# Tuning a nanobody against ribosome-binding factor A

The target is ribosome-binding factor A from Clostridia, a protein that helps the small ribosomal subunit mature.

Target sequence: MIDLRRSDRVGDEIRRVVADIIQNEIKDPRLPPMVSVVEVRMSRDLSHAYLYISVMGDEQVRKDCEAALSSASGYIRRALTGRVRLRVAPELHFVIDHSIEHGARMIRLIDEAIGGSRKND

Starting nanobody: QVKLEESGGGLVQAGGSLRLSCAASERIYDSDYMAWFRQAPGAEREFVAVIAWSDGSTYYADSVKGRFTISRDNAKVTVYLQMNNLKREDTAVYFCAVLREEYGRSGFEPKSYWGQGTQVTVSS

This is the structural model for those sequences.
């Protein structure tokens, strides 16, 4: 198991830096005004960063946000290199929150867990 | 990767109480849920209770509502199940689980991690 404490610390640092970049440096009009970086999960080797993004709005707002962040991905990755202590900037994967209540997501995960328990895990 | 260790099971008389604990070996993310499931002999595993790590929201199976309480300690990365007014039908192996989504080949896919289980036996 690779250094889990380092990956958590790196993820937290990336979360803070990317939140700042999105708020202050991304000027894409498709980016909605209320965008939050909720959490960042790193792969074990620190080569991938999964950025969970929350936006307020309907499906069109979510799609616009995804397009804006995808378009800005290279810029964000480059900006990270100078602002976090990493040897190589990770590949960024933006996960745009579907704005679904805990209930629906929670129930789906519970149902999958029960179905998985009947099958070999 | 997440390792889960349950404790606190045992033998208890009907009407009694037990408190189960489940410690995680790794960070639990805000987007995760921690849950308890149980499996009686010859039965399918069933949902008991869940807590959202982000805000502490809880949800319970109807059969345990009002008797069981799920709670957490963020600093210890531990979830608890307080079981009160236990009944014979509560007898089962209780499993702790982390429920999350992970990046896979087809996008984000459900992924669950399980403990080894702890036996709860309720005698009459």
């Amino acid at each position: 198991m690779i250094d889990l404490r380092r990956s958590d610390r790196v993820g937290d640092e990336i979360r803070r830096v990317v939140a700042d970049i999105i708020q202050n440096e991304i000027k894409d009009p498709r980016l909605p005004p209320m965008v939050s970086v909720v959490e960042v999960r790193m792969s074990r080797d620190l080569s991938h960063a999964y950025l969970y993004i929350s936006v307020m709005g309907d499906e069109q707002v979510r799609k616009d946000c995804e397009a804006a962040l995808s378009s800005a991905s290279g810029y964000i990755r480059r900006a990270l290199t100078g602002r976090v202590r990493l040897r190589v900037a990770p590949e960024l994967h933006f996960v745009i929150d579907h704005s679904i209540e805990h209930g629906a997501r929670m129930i789906r995960l519970i149902d999958e867990a029960i179905g998985g328990s009947r099958k070999n895990d | 990767q997440v390792k889960l260790e349950e404790s606190g099971g045992g033998l208890v008389q009907a009407g009694g109480s037990l408190r189960l604990s489940c410690a995680a070996s790794e960070r639990i993310y805000d987007s995760d849920y921690m849950a308890w499931f149980r499996q009686a002999p010859g039965a399918e595993r069933e949902f008991v209770a869940v807590i959202a790590w982000s805000d502490g929201s809880t949800y319970y199976a109807d059969s345990v509502k009002g008797r069981f309480t799920i709670s957490r300690d963020n600093a210890k990365v531990t979830v608890y199940l307080q079981m009160n007014n236990l009944k014979r039908e509560d007898t089962a192996v209780y499993f702790c689980a982390v429920l999350r989504e992970e990046y896979g080949r087809s996008g984000f896919e459900p992924k669950s991690y399980w403990g080894q289980g702890t036996q709860v036996t309720v005698s009459s």

Residues are numbered sequentially along each chain, not by an antibody scheme. Every structure and outcome here is a computed prediction, untested by experiment.

The starting nanobody spans a sheet and neighbouring helices of the target. Its CDR1 reaches target D8 and D12 and runs beside the strand carrying E39 and R41. CDR3 lies over target Y50, while side chains from the CDRs and framework gather around the helix bearing target M106, L109 and I110.

## CDR1 and the charged edge of the target

The first mutant combines D30N in CDR1 with K111Y in CDR3, and is predicted to bind more avidly than the starting design. Binder N30 keeps the backbone hydrogen bond that D30 makes to target E39 and adds packing against target V38. Position 111 has no lasting contact as either residue. Nearby, the salt bridge to target R41 passes from binder D32 to E102.

Removing a negative charge beside a glutamate plausibly helps, but neither substitution is tested alone. Both are carried forward in the best design so far.

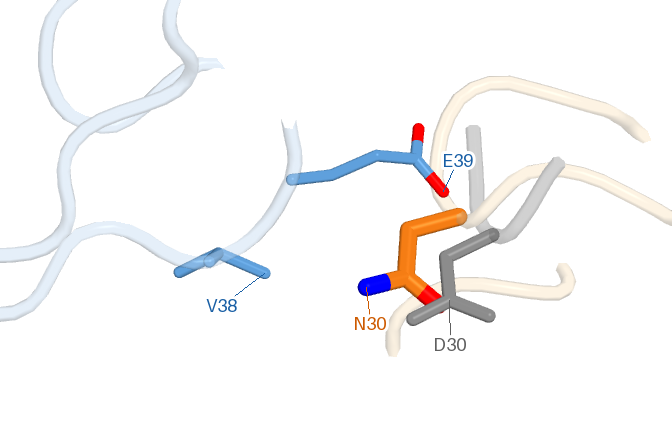
D30N beside target V38 and E39, with the old side chain gray, the new one orange and target residues blue. Throughout, dashed lines are the polar contacts of just the one model drawn; the description keeps to bonds found in a majority of the models.

For the R27S variant, predicted affinity falls relative to the best design so far. Binder R27, in CDR1, packs against target L4 and forms a salt bridge with D12. Serine has neither the reach nor the charge for that job, which may be why the mutant cannot be placed reliably on the target. R27 stays.

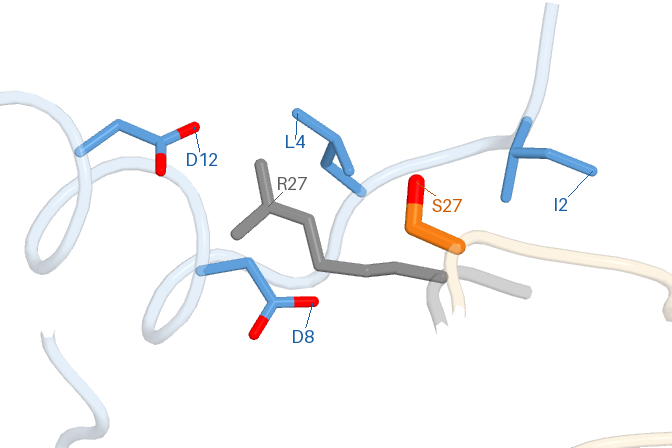
R27S laid onto the earlier design's pose, near target L4, D8 and D12.

With Y29F in CDR1 and R100E in CDR3, the binder likely ranks far below the best design so far, and its pose is uncertain. Binder Y29 hydrogen-bonds to target D8 and packs against D8, E39 and R41. Phenylalanine keeps the ring but lacks the hydroxyl. Binder R100 sits near the like charges of target R5 and R41, so a glutamate looks attractive on paper. The pair fares badly nonetheless, and the blame cannot be divided.

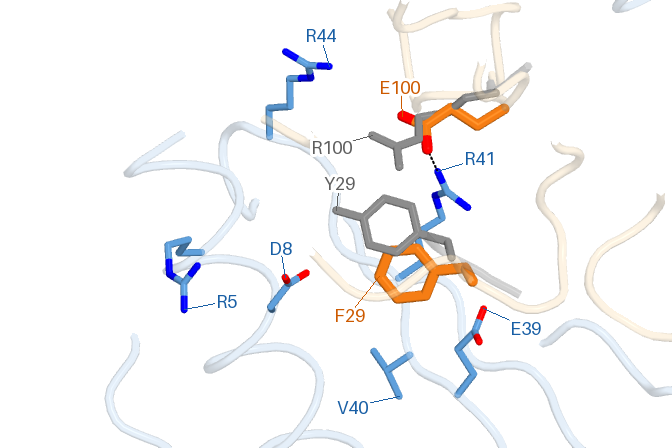
Y29F and R100E with target R5, D8, E39 and R41.

If the binder is given Y29S alone, it is expected to bind far worse. No dependable pose emerges. Serine retains a hydroxyl, but on a side chain probably too short to reach target D8 or fill the space against E39 and R41. This mutant isolates position 29 and suggests that a hydroxyl alone cannot replace the tyrosine.

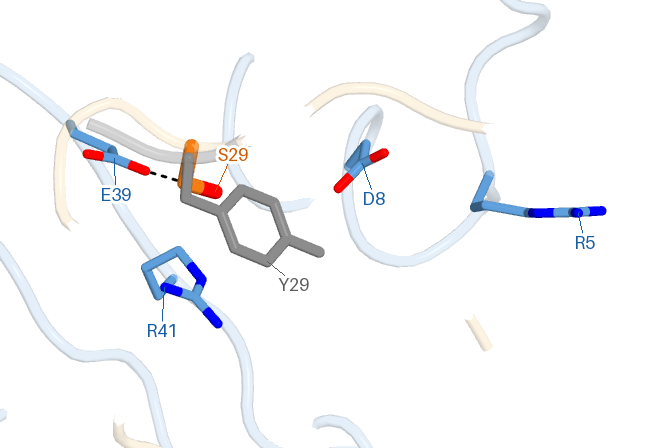
Y29S among target R5, D8, E39 and R41.

## The hydrophobic helix face and the sheet

The mutant pairing Y29D with L99M is predicted to bind far less avidly than the best design so far. Again the model cannot settle on a pose. Aspartate removes the ring and brings negative charge toward target D8 and E39. In CDR3, methionine replaces a leucine that packs against target L109 and I110. Losing Y29 could account for the whole decline, so little is learned about methionine.

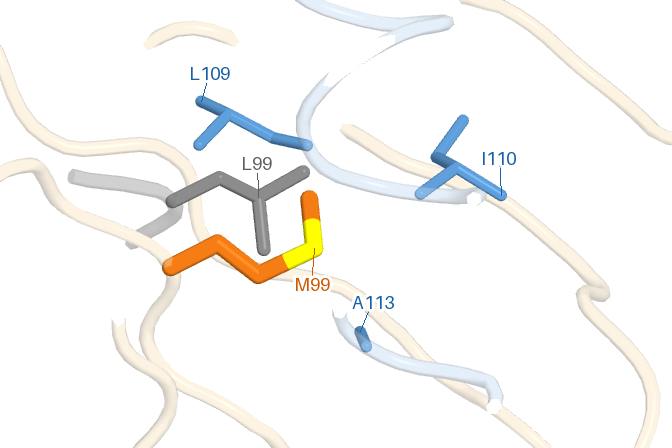
L99M next to target L109, I110 and A113.

For L99Y alone, computed affinity drops. The tyrosine still touches target L109 but gives up I110. Binder Y33 also loses L109, binder Y59 loses target M106, and binder S31 loses its backbone hydrogen bond to target R105. A new salt bridge from binder E26 to target R5 does not make up the difference. The larger ring seems to disturb the fit along the helix, and leucine is retained.

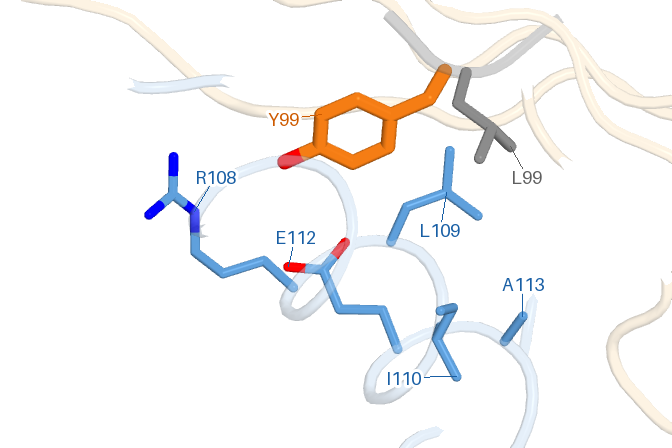
L99Y against target L109, I110, E112 and A113.

With F108I, the binder likely ranks alongside the best design so far. Binder F108, in CDR3, packs against Y50 on the target's sheet, whereas isoleucine finds no steady partner. The salt bridge between binder E26 and target R5 appears here too. An aromatic ring seems dispensable at 108, but with no predicted gain, the substitution is not adopted.

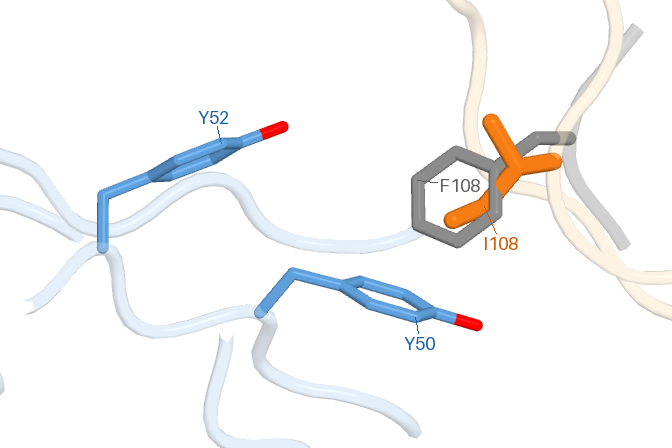
F108I near target Y50 and Y52.

## Where CDR1 and CDR3 meet the helix and sheet

Given Y33A in CDR1 and Y103R in CDR3, the binder is expected to bind worse. Binder Y33 hydrogen-bonds to target H102 and packs against H102, M106 and L109, a surface alanine is too small to cover. Binder Y103 packs against target R41 and Y50 and hydrogen-bonds to Y52, so arginine there would bring positive charge close to R41. Either substitution could hurt, and the mutant has no trustworthy pose to tell them apart.

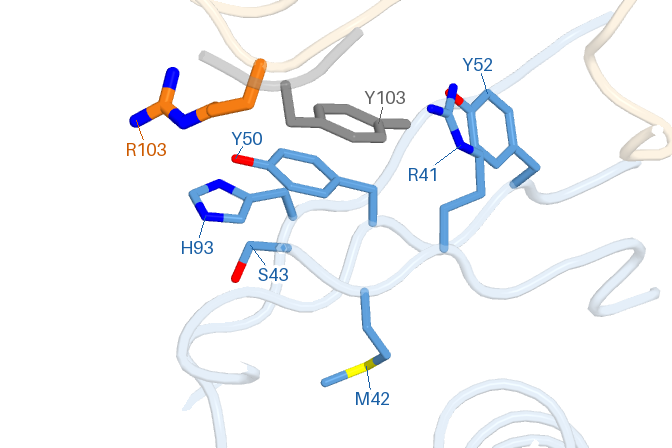
Y103R beside target R41, Y50 and Y52.

The Y33R mutant is predicted to bind far less avidly than the best design so far. Its placement is also unresolved. Arginine would trade the ring that covers target M106 and L109 for a flexible chain, with a positive charge near target R105. Both replacements tried at 33 are consistent with a need for a broad, uncharged side chain, though only this one is tested alone.

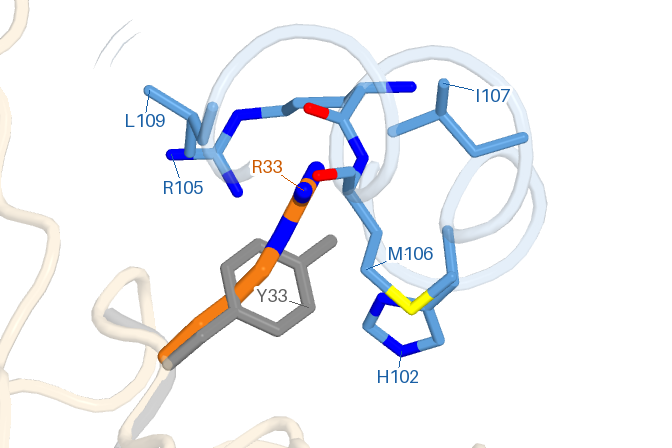
Y33R laid onto the earlier design's pose, with target H102, R105, M106 and L109.

For the S31P variant, modelled affinity falls steeply. Binder S31, in CDR1, makes a backbone hydrogen bond to target R105. Proline restricts the backbone and lacks both an amide hydrogen and a hydroxyl, so it may reshape the loop where it meets the target. With no reliable pose for the mutant, that remains an inference.

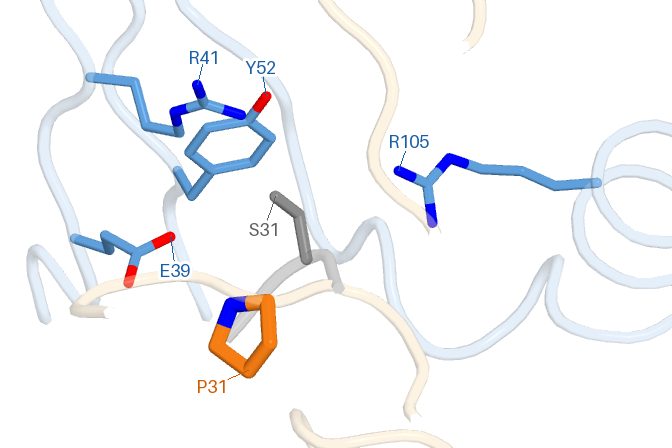
S31P laid onto the earlier design's pose, near target E39, R41, Y52 and R105.

With F108L, the binder is predicted to rank above the best design so far. Leucine keeps the packing against target Y50 that isoleucine loses, perhaps because it branches farther from the backbone, as phenylalanine does. Binder R27 gains a salt bridge to target E39, and binder E101 a hydrogen bond to target Y52. Binder R100 no longer sits close to target R5, although binder Y33 stops packing against H102.

The benefit may lie in these small rearrangements, since the partner of position 108 is unchanged. F108L joins D30N and K111Y in the best design so far.

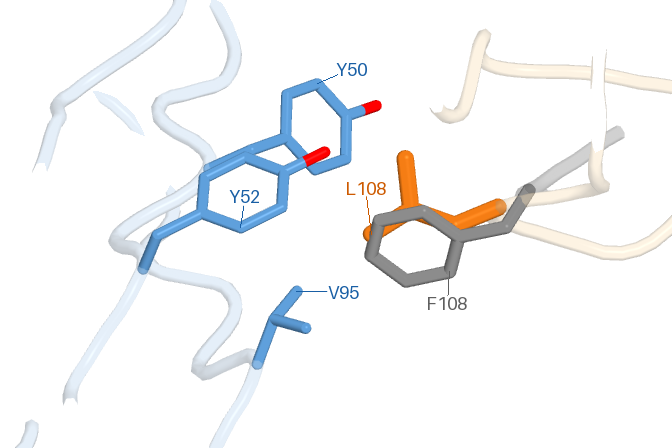
F108L with target Y50, Y52 and V95.

## Side-chain shape across the three CDRs

If the binder is given Y29I and L99M together, it is expected to bind far worse than the best design so far. No convincing pose is found. Isoleucine is hydrophobic, but offers neither a flat ring for target E39 and R41 nor a hydroxyl for D8. Methionine again accompanies the loss of Y29, so its own effect on the packing at target L109 and I110 stays unknown.

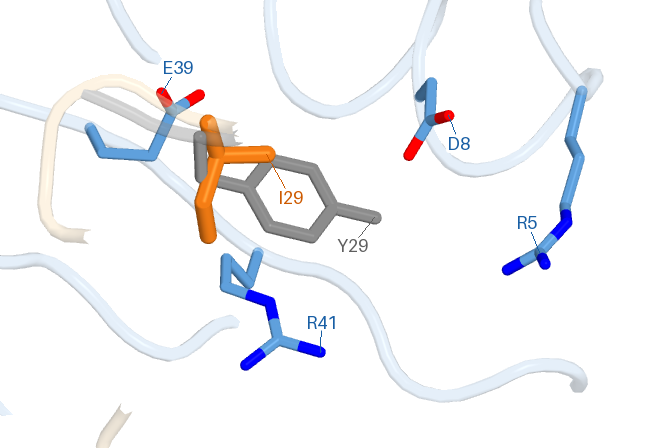
Y29I laid onto the earlier design's pose, among target R5, D8, E39 and R41.

The V50I mutant is predicted to bind far less avidly. Binder V50, in CDR2, packs against target I110, and isoleucine reaches M106 as well. Binder Y33 gains packing against target H102 and R105, and binder A52 against H102. However, binder Y59 loses M106, and the links from binder R27 to target E39 and binder E101 to target Y52 disappear.

The extra carbon may shift how the nanobody sits, but the contacts do not explain so large a decline. Valine stays.

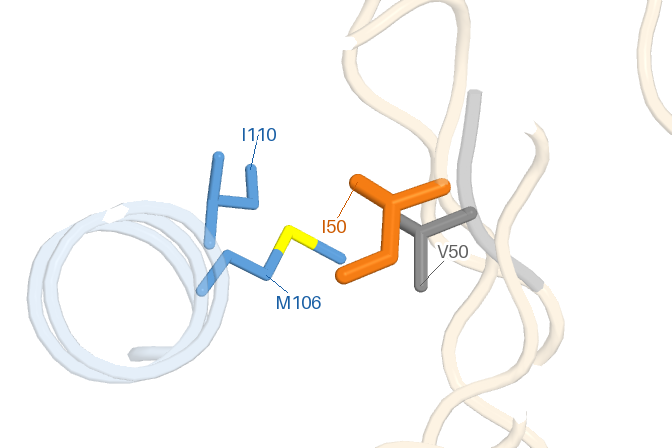
V50I against target M106 and I110.

For S31L, computed affinity falls sharply. In the best design so far, binder S31 packs against target E39 and Y52 besides its backbone bond to R105. Leucine keeps Y52 and R105 but loses E39. Binder N30 loses target V38, and the R27 and E101 links again vanish, although binder Y33 gains a hydrogen bond to R105. Together with the proline result, this suggests a tight, polar site suited to serine.

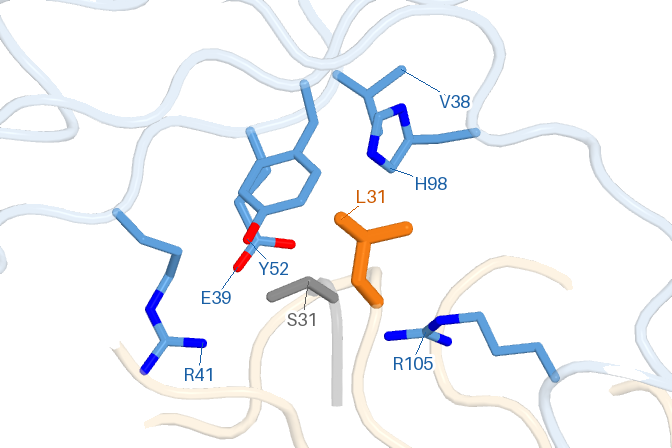
S31L among target V38, E39, R41, Y52 and R105.

With Y103P, the binder is predicted to rank above the best design so far. By this stage binder Y103 packs only against target Y50, whereas proline nestles against R41, M42, S43 and Y50. Binder S31 regains backbone and side-chain hydrogen bonds to target E39, and binder Y33 gains one to R105. The compact ring may let CDR3 settle closer to the sheet.

Binder P110 loses target L109, and the links from R27 to E39 and E101 to Y52 go too, so those appear inessential. Y103P is kept.

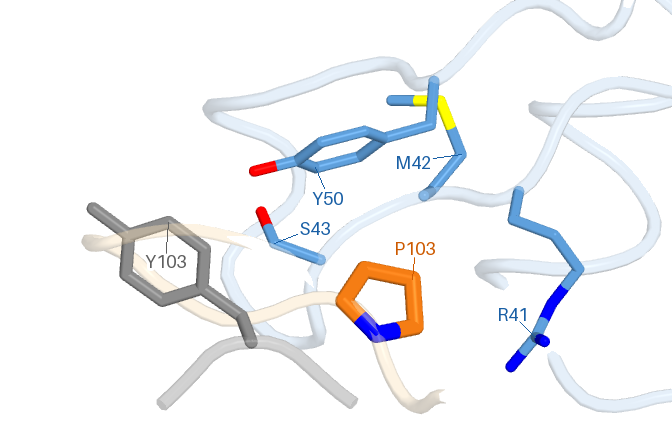
Y103P against target R41, M42, S43 and Y50.

## What this target wants from a binder

The best design overall carries D30N, Y103P, F108L and K111Y. It is predicted to bind far better than the starting nanobody, with a confidently modelled interface.

Final sequence: QVKLEESGGGLVQAGGSLRLSCAASERIYNSDYMAWFRQAPGAEREFVAVIAWSDGSTYYADSVKGRFTISRDNAKVTVYLQMNNLKREDTAVYFCAVLREEPGRSGLEPYSYWGQGTQVTVSS

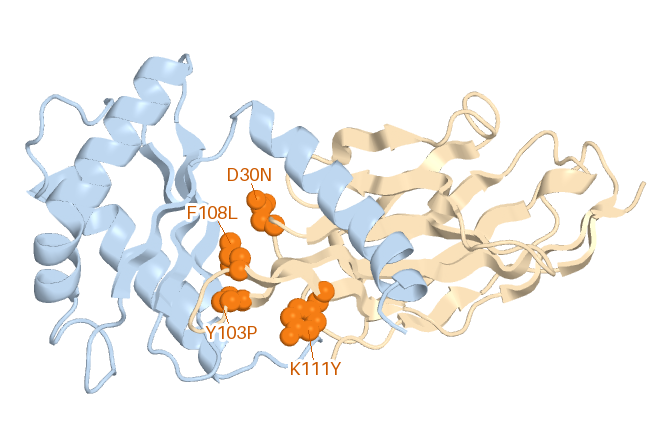
The final complex, with the target pale blue, the binder pale orange and side chains that differ from the start as orange spheres.

At the charged edge, the predictions favor keeping binder R27 for target D12, Y29 for D8, E39 and R41, and a small, polar S31 beside E39 and R105. Binder N30 also fits there, though its contribution cannot be separated from that of Y111.

On the helix face of target M106, L109 and I110, they favor binder Y33 with the modestly sized hydrophobic V50 and L99. Over the sheet around target Y50, they favor a compact proline at binder position 103 and leucine at 108.

They argue against removing Y29, shortening R27, placing arginine at 33, using proline or leucine at 31, and enlarging V50 or L99. Close fit appears to matter more than bulk, since the improved designs shrink two CDR3 aromatics while preserving the CDR1 tyrosines.